Designing a minibinder against arsenate reductase: one patch, edit by edit

The surface at stake is a mostly positive patch on arsenate reductase from Rhodobacterales, where several loops meet the exposed faces of two helices. Lysines and arginines are scattered through it, with asparagines and a threonine between them and one aspartate breaking the pattern. Enzymes of this family reduce arsenate to arsenite. The binder is an 82-residue minibinder that covers the patch with its second and third helices.

Target sequence: MKIFGLKNCDKCRAAKKALSAESIFDIKKNPIPTSILKEAYEKFGTALLNRNSTTWRALNLSERDQDQLSLMKKYPTLIKRPLIKTDDGRLFSGWNDRLKETIFS
Starting binder: NFFFFKHINKKNLYIIKKEVKKKFLKVKKKKQQGEQGAEQEAQQFLQQLEQAEQQVAQYANEDLVEEFQFFVENIFDELLDQ

Co-folded model of the target and the binder:
Amino acid sequence: MKIFGLKNCDKCRAAKKALSAESIFDIKKNPIPTSILKEAYEKFGTALLNRNSTTWRALNLSERDQDQLSLMKKYPTLIKRPLIKTDDGRLFSGWNDRLKETIFS
Amino acid sequence: NFFFFKHINKKNLYIIKKEVKKKFLKVKKKKQQGEQGAEQEAQQFLQQLEQAEQQVAQYANEDLVEEFQFFVENIFDELLDQ
């Protein structure tokens, strides 16, 4: 079980606790592997881009028009948190209590 | 609007977040009930939150700023994404 996110993110902490994960992969301290980010973008598309983040709300129109995958590599806080990869390879974006049931089913 | 601090530490941020959460829940309930004016009230609340983000960024350390930014982000998610 891998949780990509940030320790200061409430949803990331909630996911870590609910899934009994050992740690959160800190996406600001360590770049998320490109293969994982590409896989997530293929699955979730533009929904992976966090438009409600302070980072996105601060970007001008020109910056927002850039390639979204490139933007998320440049600004990790644009990646919707948490991004969860299960040991069997399933990907989930975001966290709520209903997702726990889906993951363990 | 939510705080009157020259320095924001972990204790002060907790107080700010609790007051924001109280108002968020009231706004969310009004939107869910379809009350007249609830959408305008939600937009005003989100503008106040953006102002609070700027103030927290001015008076708090990087870790606390980031914590508050993610807290605000979650509120935007709940009010704008349904």

Every structure here is a model, and every verdict on binding comes from a computed interface score, not from an experiment.

In the starting model, the binder's helix 2 brings E50 and E53 to the target's R57, and E53 also meets T54. Helix 3 does the rest. D63 and E66 sit by N8, with E66 also pairing with K28; Q69 rests on T54; F70 covers L6, N8, C9 and R81; E73 reaches N50, N52, S53 and R81; F76 lies on N52 and R57; and D77 pairs with K11. Each round below changes the reference, meaning the best design so far, and an edit is carried forward only if it outperforms that reference.

What happens when two neighbours on helix 3 change together, F70L and E73Q? The pair underperforms the reference by a wide margin in silico, so neither is kept. F70 had covered the target's L6, N8, C9 and R81, while E73 had hydrogen-bonded to N50 and formed a salt bridge with R81. The variant has no reliably placed interface to compare. Glutamine has no charge to offer R81, which may contribute, but the two edits can't be separated.

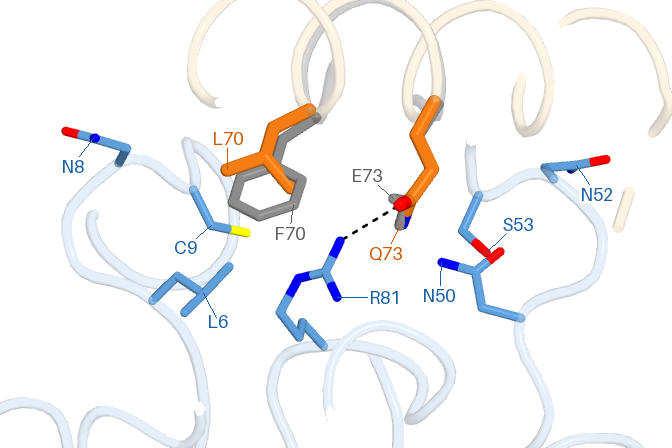
Close-up of F70L and E73Q, with the old side chains gray, the new ones orange and the target's L6, N8, C9, N50, N52, S53 and R81 blue. Only one of the repeated predictions is pictured each time, with dashes for its possible hydrogen bonds; the discussion ignores those that don't recur across predictions.

Does one extra carbon matter near the end of helix 3, in D77E? It does: the edit outperforms the reference in silico, and E77 is carried forward. D77 made a salt bridge with the target's K11 and a hydrogen bond to N52. E77 keeps the first and gives up the second. The longer acid may simply suit K11 better, though the contacts alone don't show why losing a bond should help.

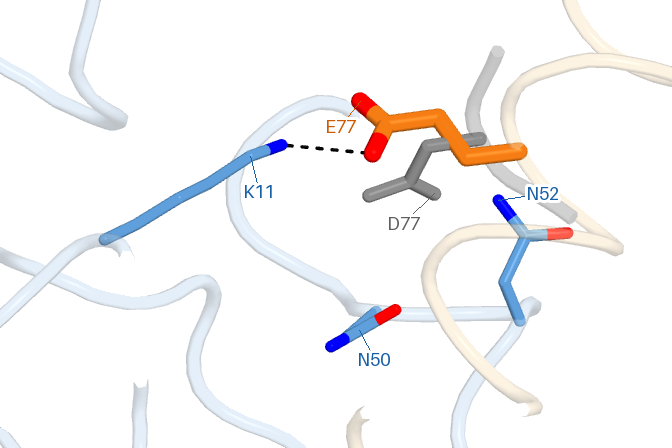
Close-up of D77E beside the target's K11, N50 and N52.

Can the middle of helix 3 take another negative charge, through Q69E? The edit performs about level with the reference in silico, so Q69 stays. Both side chains rest against the target's T54, and the two are close in size, which probably explains the small effect. The binder's D63 also picks up a salt bridge with K7 in this model, without a visible gain in the ranking.

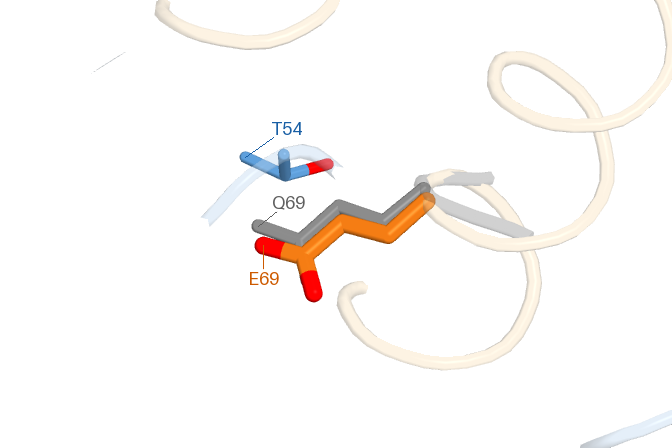
Close-up of Q69E beside the target's T54.

What if the new glutamate becomes a proline, E77P? This underperforms by a wide margin in silico, and E77 stays. The salt bridge with the target's K11 has no replacement, since proline carries no charge. Proline also fits poorly inside a helix, and the model finds no dependable placement for the variant.

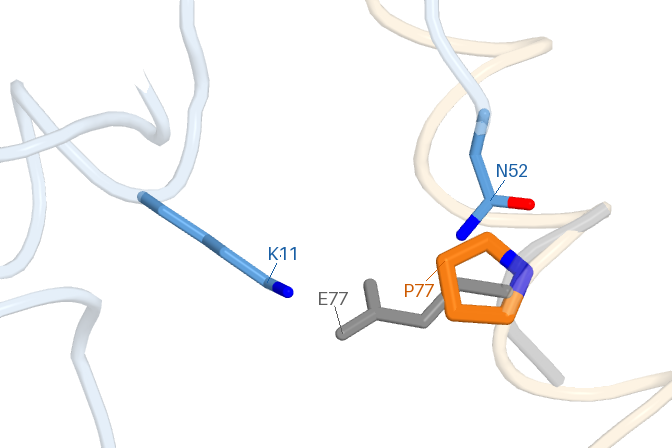
Close-up of E77P, laid onto the earlier design's pose, with the target's K11 and N52.

Would a small greasy side chain serve at position 69, as in Q69V? It underperforms the reference in silico, and Q69 stays again. Where glutamine lies against the target's T54, valine makes only glancing contact. Valine is shorter and nonpolar, so it likely offers less to a threonine than glutamine or glutamate does.

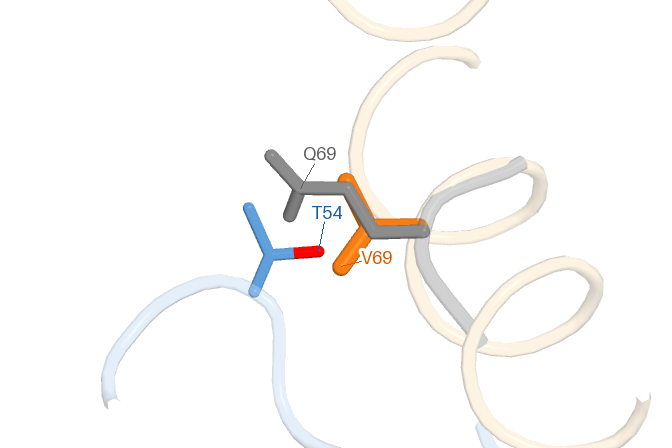
Close-up of Q69V beside the target's T54.

How do N74E and F76Y fare together on helix 3? The pair comes out roughly level with the reference in silico and isn't adopted. N74 had only grazed the target's D10 and K11; E74 rests on K11 and hydrogen-bonds to its backbone, but sits near the like-charged D10. Y76 keeps F76's place on N52 and R57. On helix 2, E50 loses its salt bridge with R57 and E53 its contacts with T54. Gains and losses may roughly cancel.

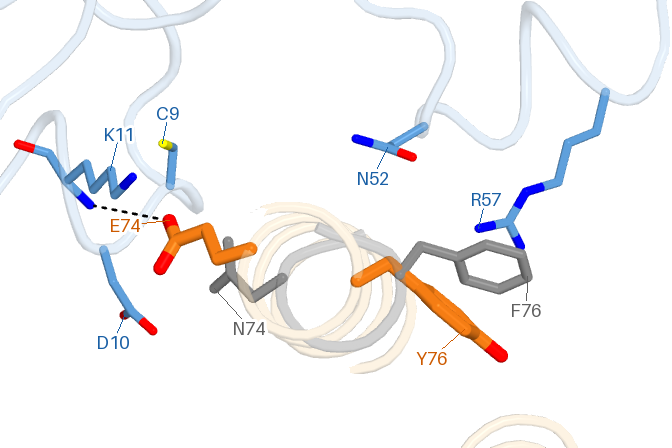
Close-up of N74E and F76Y with the target's C9, D10, K11, N52 and R57.

What does an aromatic ring do at the start of helix 3, in D63H? The edit outperforms the reference in silico, and H63 is carried forward. In the reference, D63 was only brushing the target's N8. H63 lies against N8, and its backbone hydrogen-bonds to that residue. The larger side chain probably helps by filling more of the space beside N8.

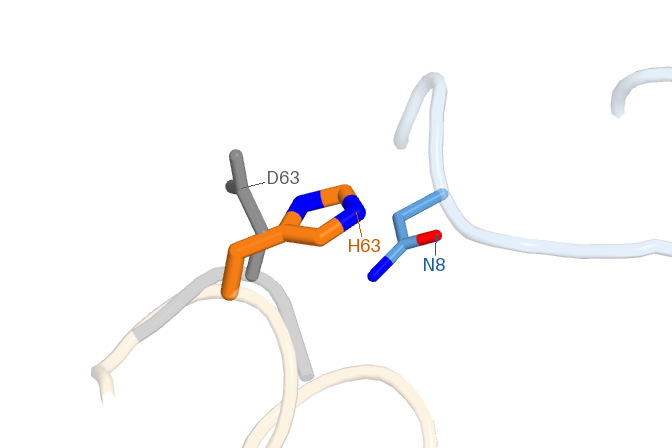
Close-up of D63H beside the target's N8.

What does F76Y do alone, now beside H63? It underperforms by a wide margin in silico, so F76 stays. The tyrosine still sits on the target's N52 and R57, just as phenylalanine did. Elsewhere, E53 no longer rests on T54, and H63 loses its backbone hydrogen bond to N8. The added hydroxyl may be a poor fit here, but the direct contacts don't explain so large a drop.

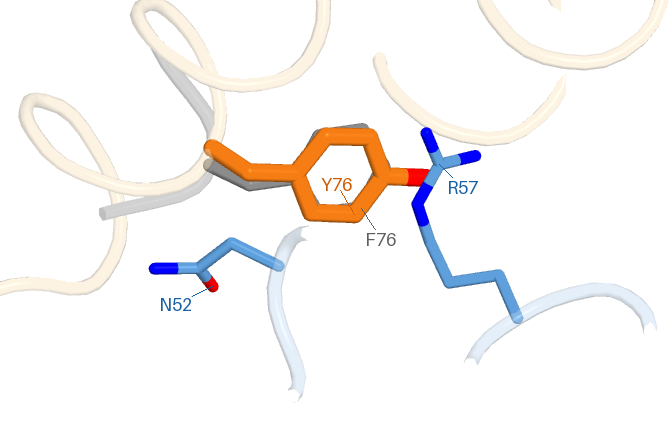
Close-up of F76Y with the target's N52 and R57.

And N74E alone? It too underperforms by a wide margin in silico, and N74 stays. E74 again rests on the target's K11 and hydrogen-bonds to its backbone, where N74 barely reached. It also puts a negative charge near D10, a likely cost. Meanwhile E53 loses its packing on T54 and D81 its hydrogen bond to N52, although E77 gains a salt bridge with K80.

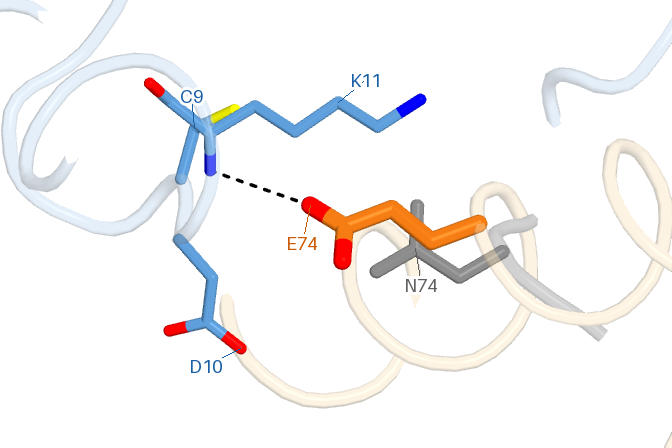
Close-up of N74E with the target's C9, D10 and K11.

Is there room for polarity at position 72, through V72T? The edit underperforms by a wide margin in silico, and V72 is kept. Valine and threonine are similar in size, and both only skim the target's R57. At T54, Q69 gains a hydrogen bond while E53 loses one. Nothing in these contacts accounts for the size of the drop.

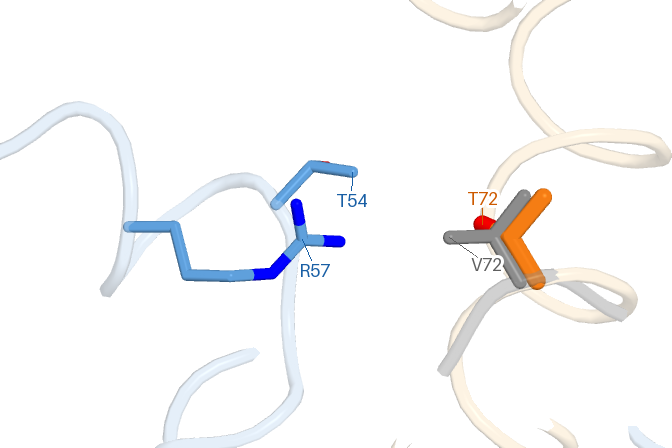
Close-up of V72T with the target's T54 and R57.

What if F76Y is paired with L80T, further along helix 3? The pair underperforms by a wide margin in silico, and neither edit is kept. Y76 holds its place on the target's N52 and R57, and T80, like L80, hardly meets N52. E53 loses its packing on T54, and D81 its hydrogen bond to N52. Threonine is smaller and more polar than leucine, but its share of the drop can't be told from tyrosine's.

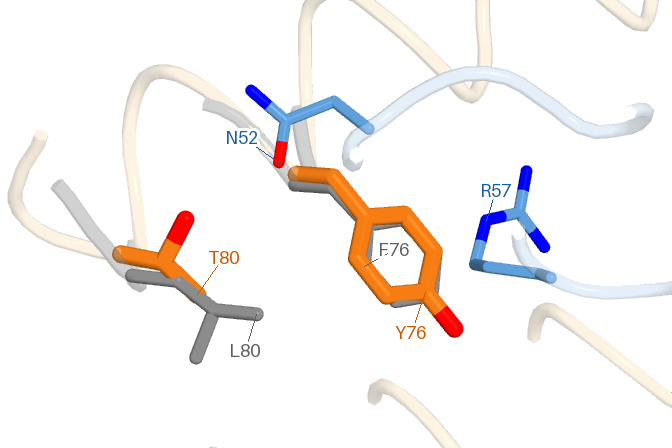
Close-up of F76Y and L80T with the target's N52 and R57.

Can a large aromatic replace an acid on helix 2, as in E50W? It underperforms by a wide margin in silico, and E50 stays. W50 still rests on the target's R57, but the salt bridge is gone, as is H63's backbone hydrogen bond to N8. Losing the negative charge opposite an arginine is the likeliest cost.

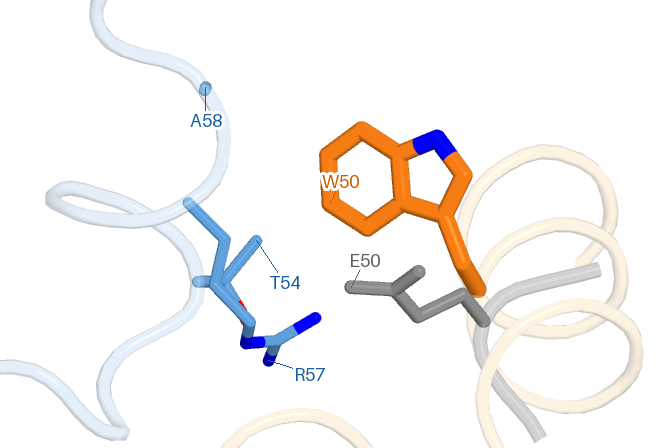
Close-up of E50W with the target's T54, R57 and A58.

What if position 77 returns to aspartate while helix 2 changes as well, in E77D with Q55N? The pair underperforms by a wide margin in silico, so E77 and Q55 stay. D77 keeps the salt bridge with the target's K11 and regains the hydrogen bond to N52. Position 55 has no lasting contact with the target either way. H63 loses its bond to N8, and F70 its packing on C9. The result agrees with the earlier preference for glutamate at 77, but Q55N may share the blame.

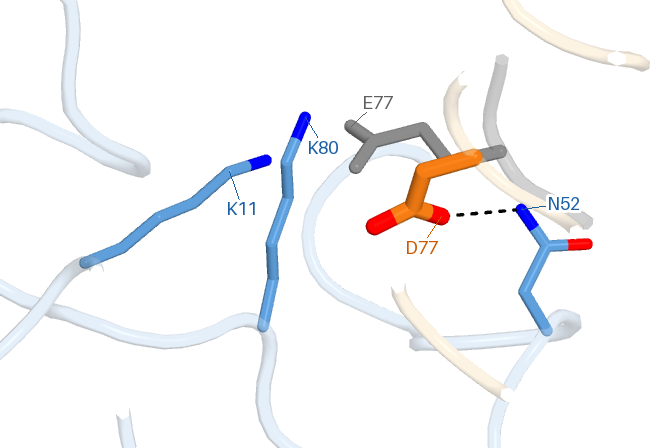
Close-up of E77D with the target's K11, N52 and K80.

What does reversing a charge on helix 2 do, in E53K? The edit underperforms by a wide margin in silico, and E53 stays. E53 has a hydrogen bond to the target's T54 and a salt bridge with R57. A lysine there would set positive against positive, which probably explains the result; the model gives no trustworthy placement for K53.

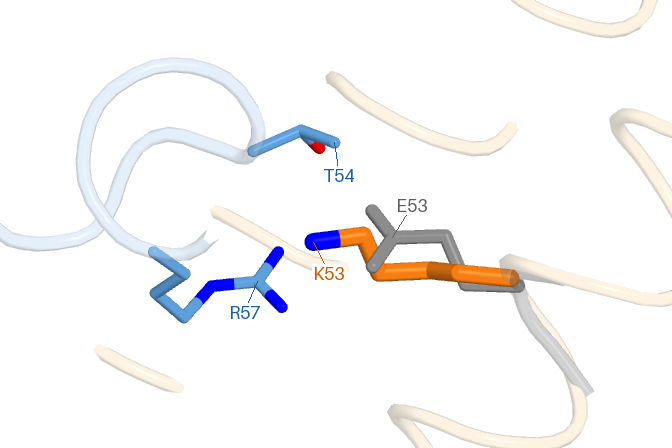
Close-up of E53K, laid onto the earlier design's pose, with the target's T54 and R57.

How does the interface respond when H63D restores the original aspartate and F70D swaps a ring for an acid? The pair outperforms the reference in silico, and both edits are carried forward. D63 now forms a salt bridge with the target's K7 and hydrogen bonds to N8. D70 gives up F70's broad cover of L6 and N8, but gains a salt bridge with R81 and a hydrogen bond to the backbone of D10, despite that residue's like charge. E66 also settles against L6 and N8. Two acids facing a lysine and an arginine make chemical sense, though the gain can't be divided between them.

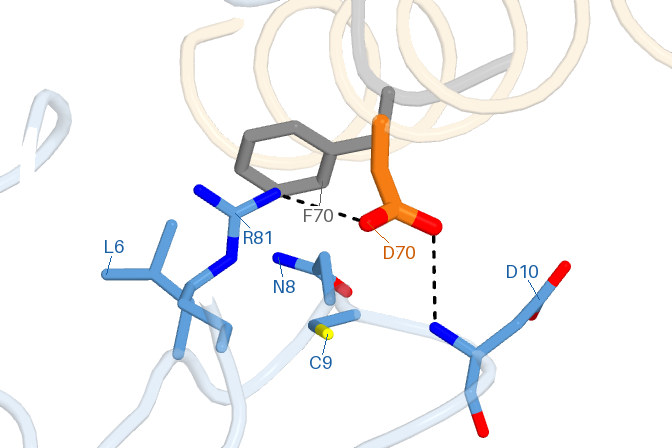
Close-up of F70D with the target's L6, N8, C9, D10 and R81.

Does position 70 prefer the longer acid, as in D70E? This edit underperforms the reference in silico, and D70 stays. E70 keeps the salt bridge with the target's R81 and the packing on C9, and adds contact with N8. It loses the hydrogen bond to D10's backbone, and E73 loses its packing on N50. The shorter acid probably fits this spot better.

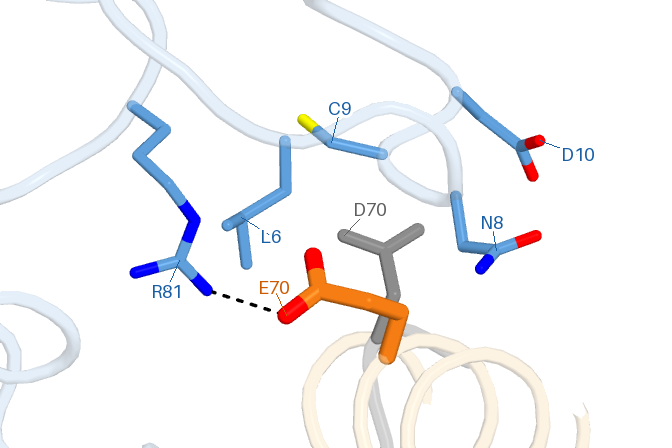
Close-up of D70E with the target's L6, N8, C9, D10 and R81.

Can aromatics take over from two acids at once, E53Y on helix 2 and E77W on helix 3? The pair underperforms by a wide margin in silico, and both glutamates stay. They had paired with the target's R57 and K11, and neither replacement carries a charge. That loss is a reasonable suspect, but the variant has no well-defined pose, and the two edits can't be told apart.

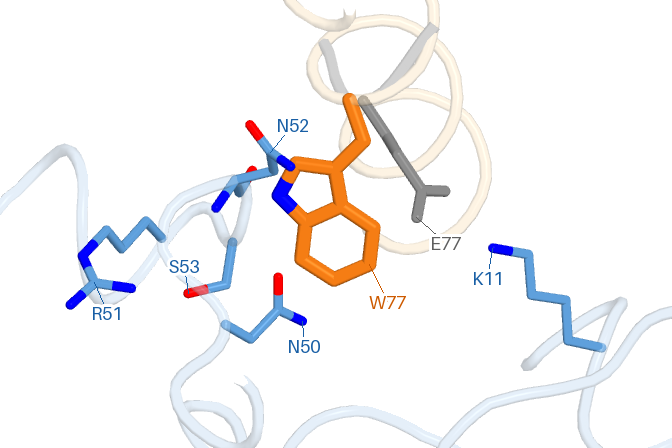
Close-up of E77W, laid onto the earlier design's pose, with the target's K11, N50, R51, N52 and S53.

The best design overall is the one carrying D63, D70 and E77. Because position 63 ended where it began, it differs from the start only by F70D and D77E, and it outperforms the start by a wide margin in silico.

Final binder: NFFFFKHINKKNLYIIKKEVKKKFLKVKKKKQQGEQGAEQEAQQFLQQLEQAEQQVAQYANEDLVEEFQDFVENIFEELLDQ

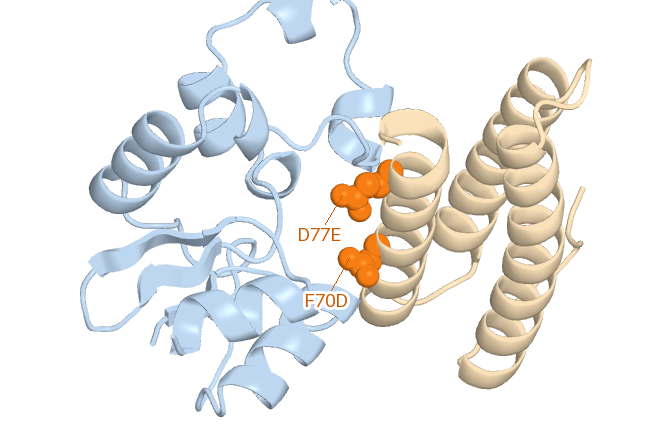
The whole final complex, with the target pale blue, the binder pale orange and the side chains that differ from the start shown as orange spheres.

What does this target want from a binder? Above all, the predictions favor acids set opposite its lysines and arginines. On helix 2, E50 and E53 face R57; tryptophan at 50 and lysine at 53 both cost a great deal, as did tyrosine at 53 in a paired round. On helix 3, E77 answers K11, and aspartate, proline and tryptophan all ranked lower there, though two of those came with a second edit.

Length matters as well as charge. Position 70 favors aspartate over glutamate beside R81 and D10, while 77 appears to favor glutamate. Position 63 is less settled: histidine beat aspartate early on, yet aspartate returned in a winning pair. E73 spans N50, N52, S53 and R81, and its only test, alongside F70L, went badly. E66, which meets L6, N8 and K28, was never varied.

Between the charges, position 69 wants a side chain long enough to rest on T54: glutamine or glutamate rather than valine. F76 is best left as phenylalanine over N52 and R57, since tyrosine never improved on it. The predictions also advise against a glutamate at 74, near D10, and against threonine at 72, even though the contacts leave that last result unexplained.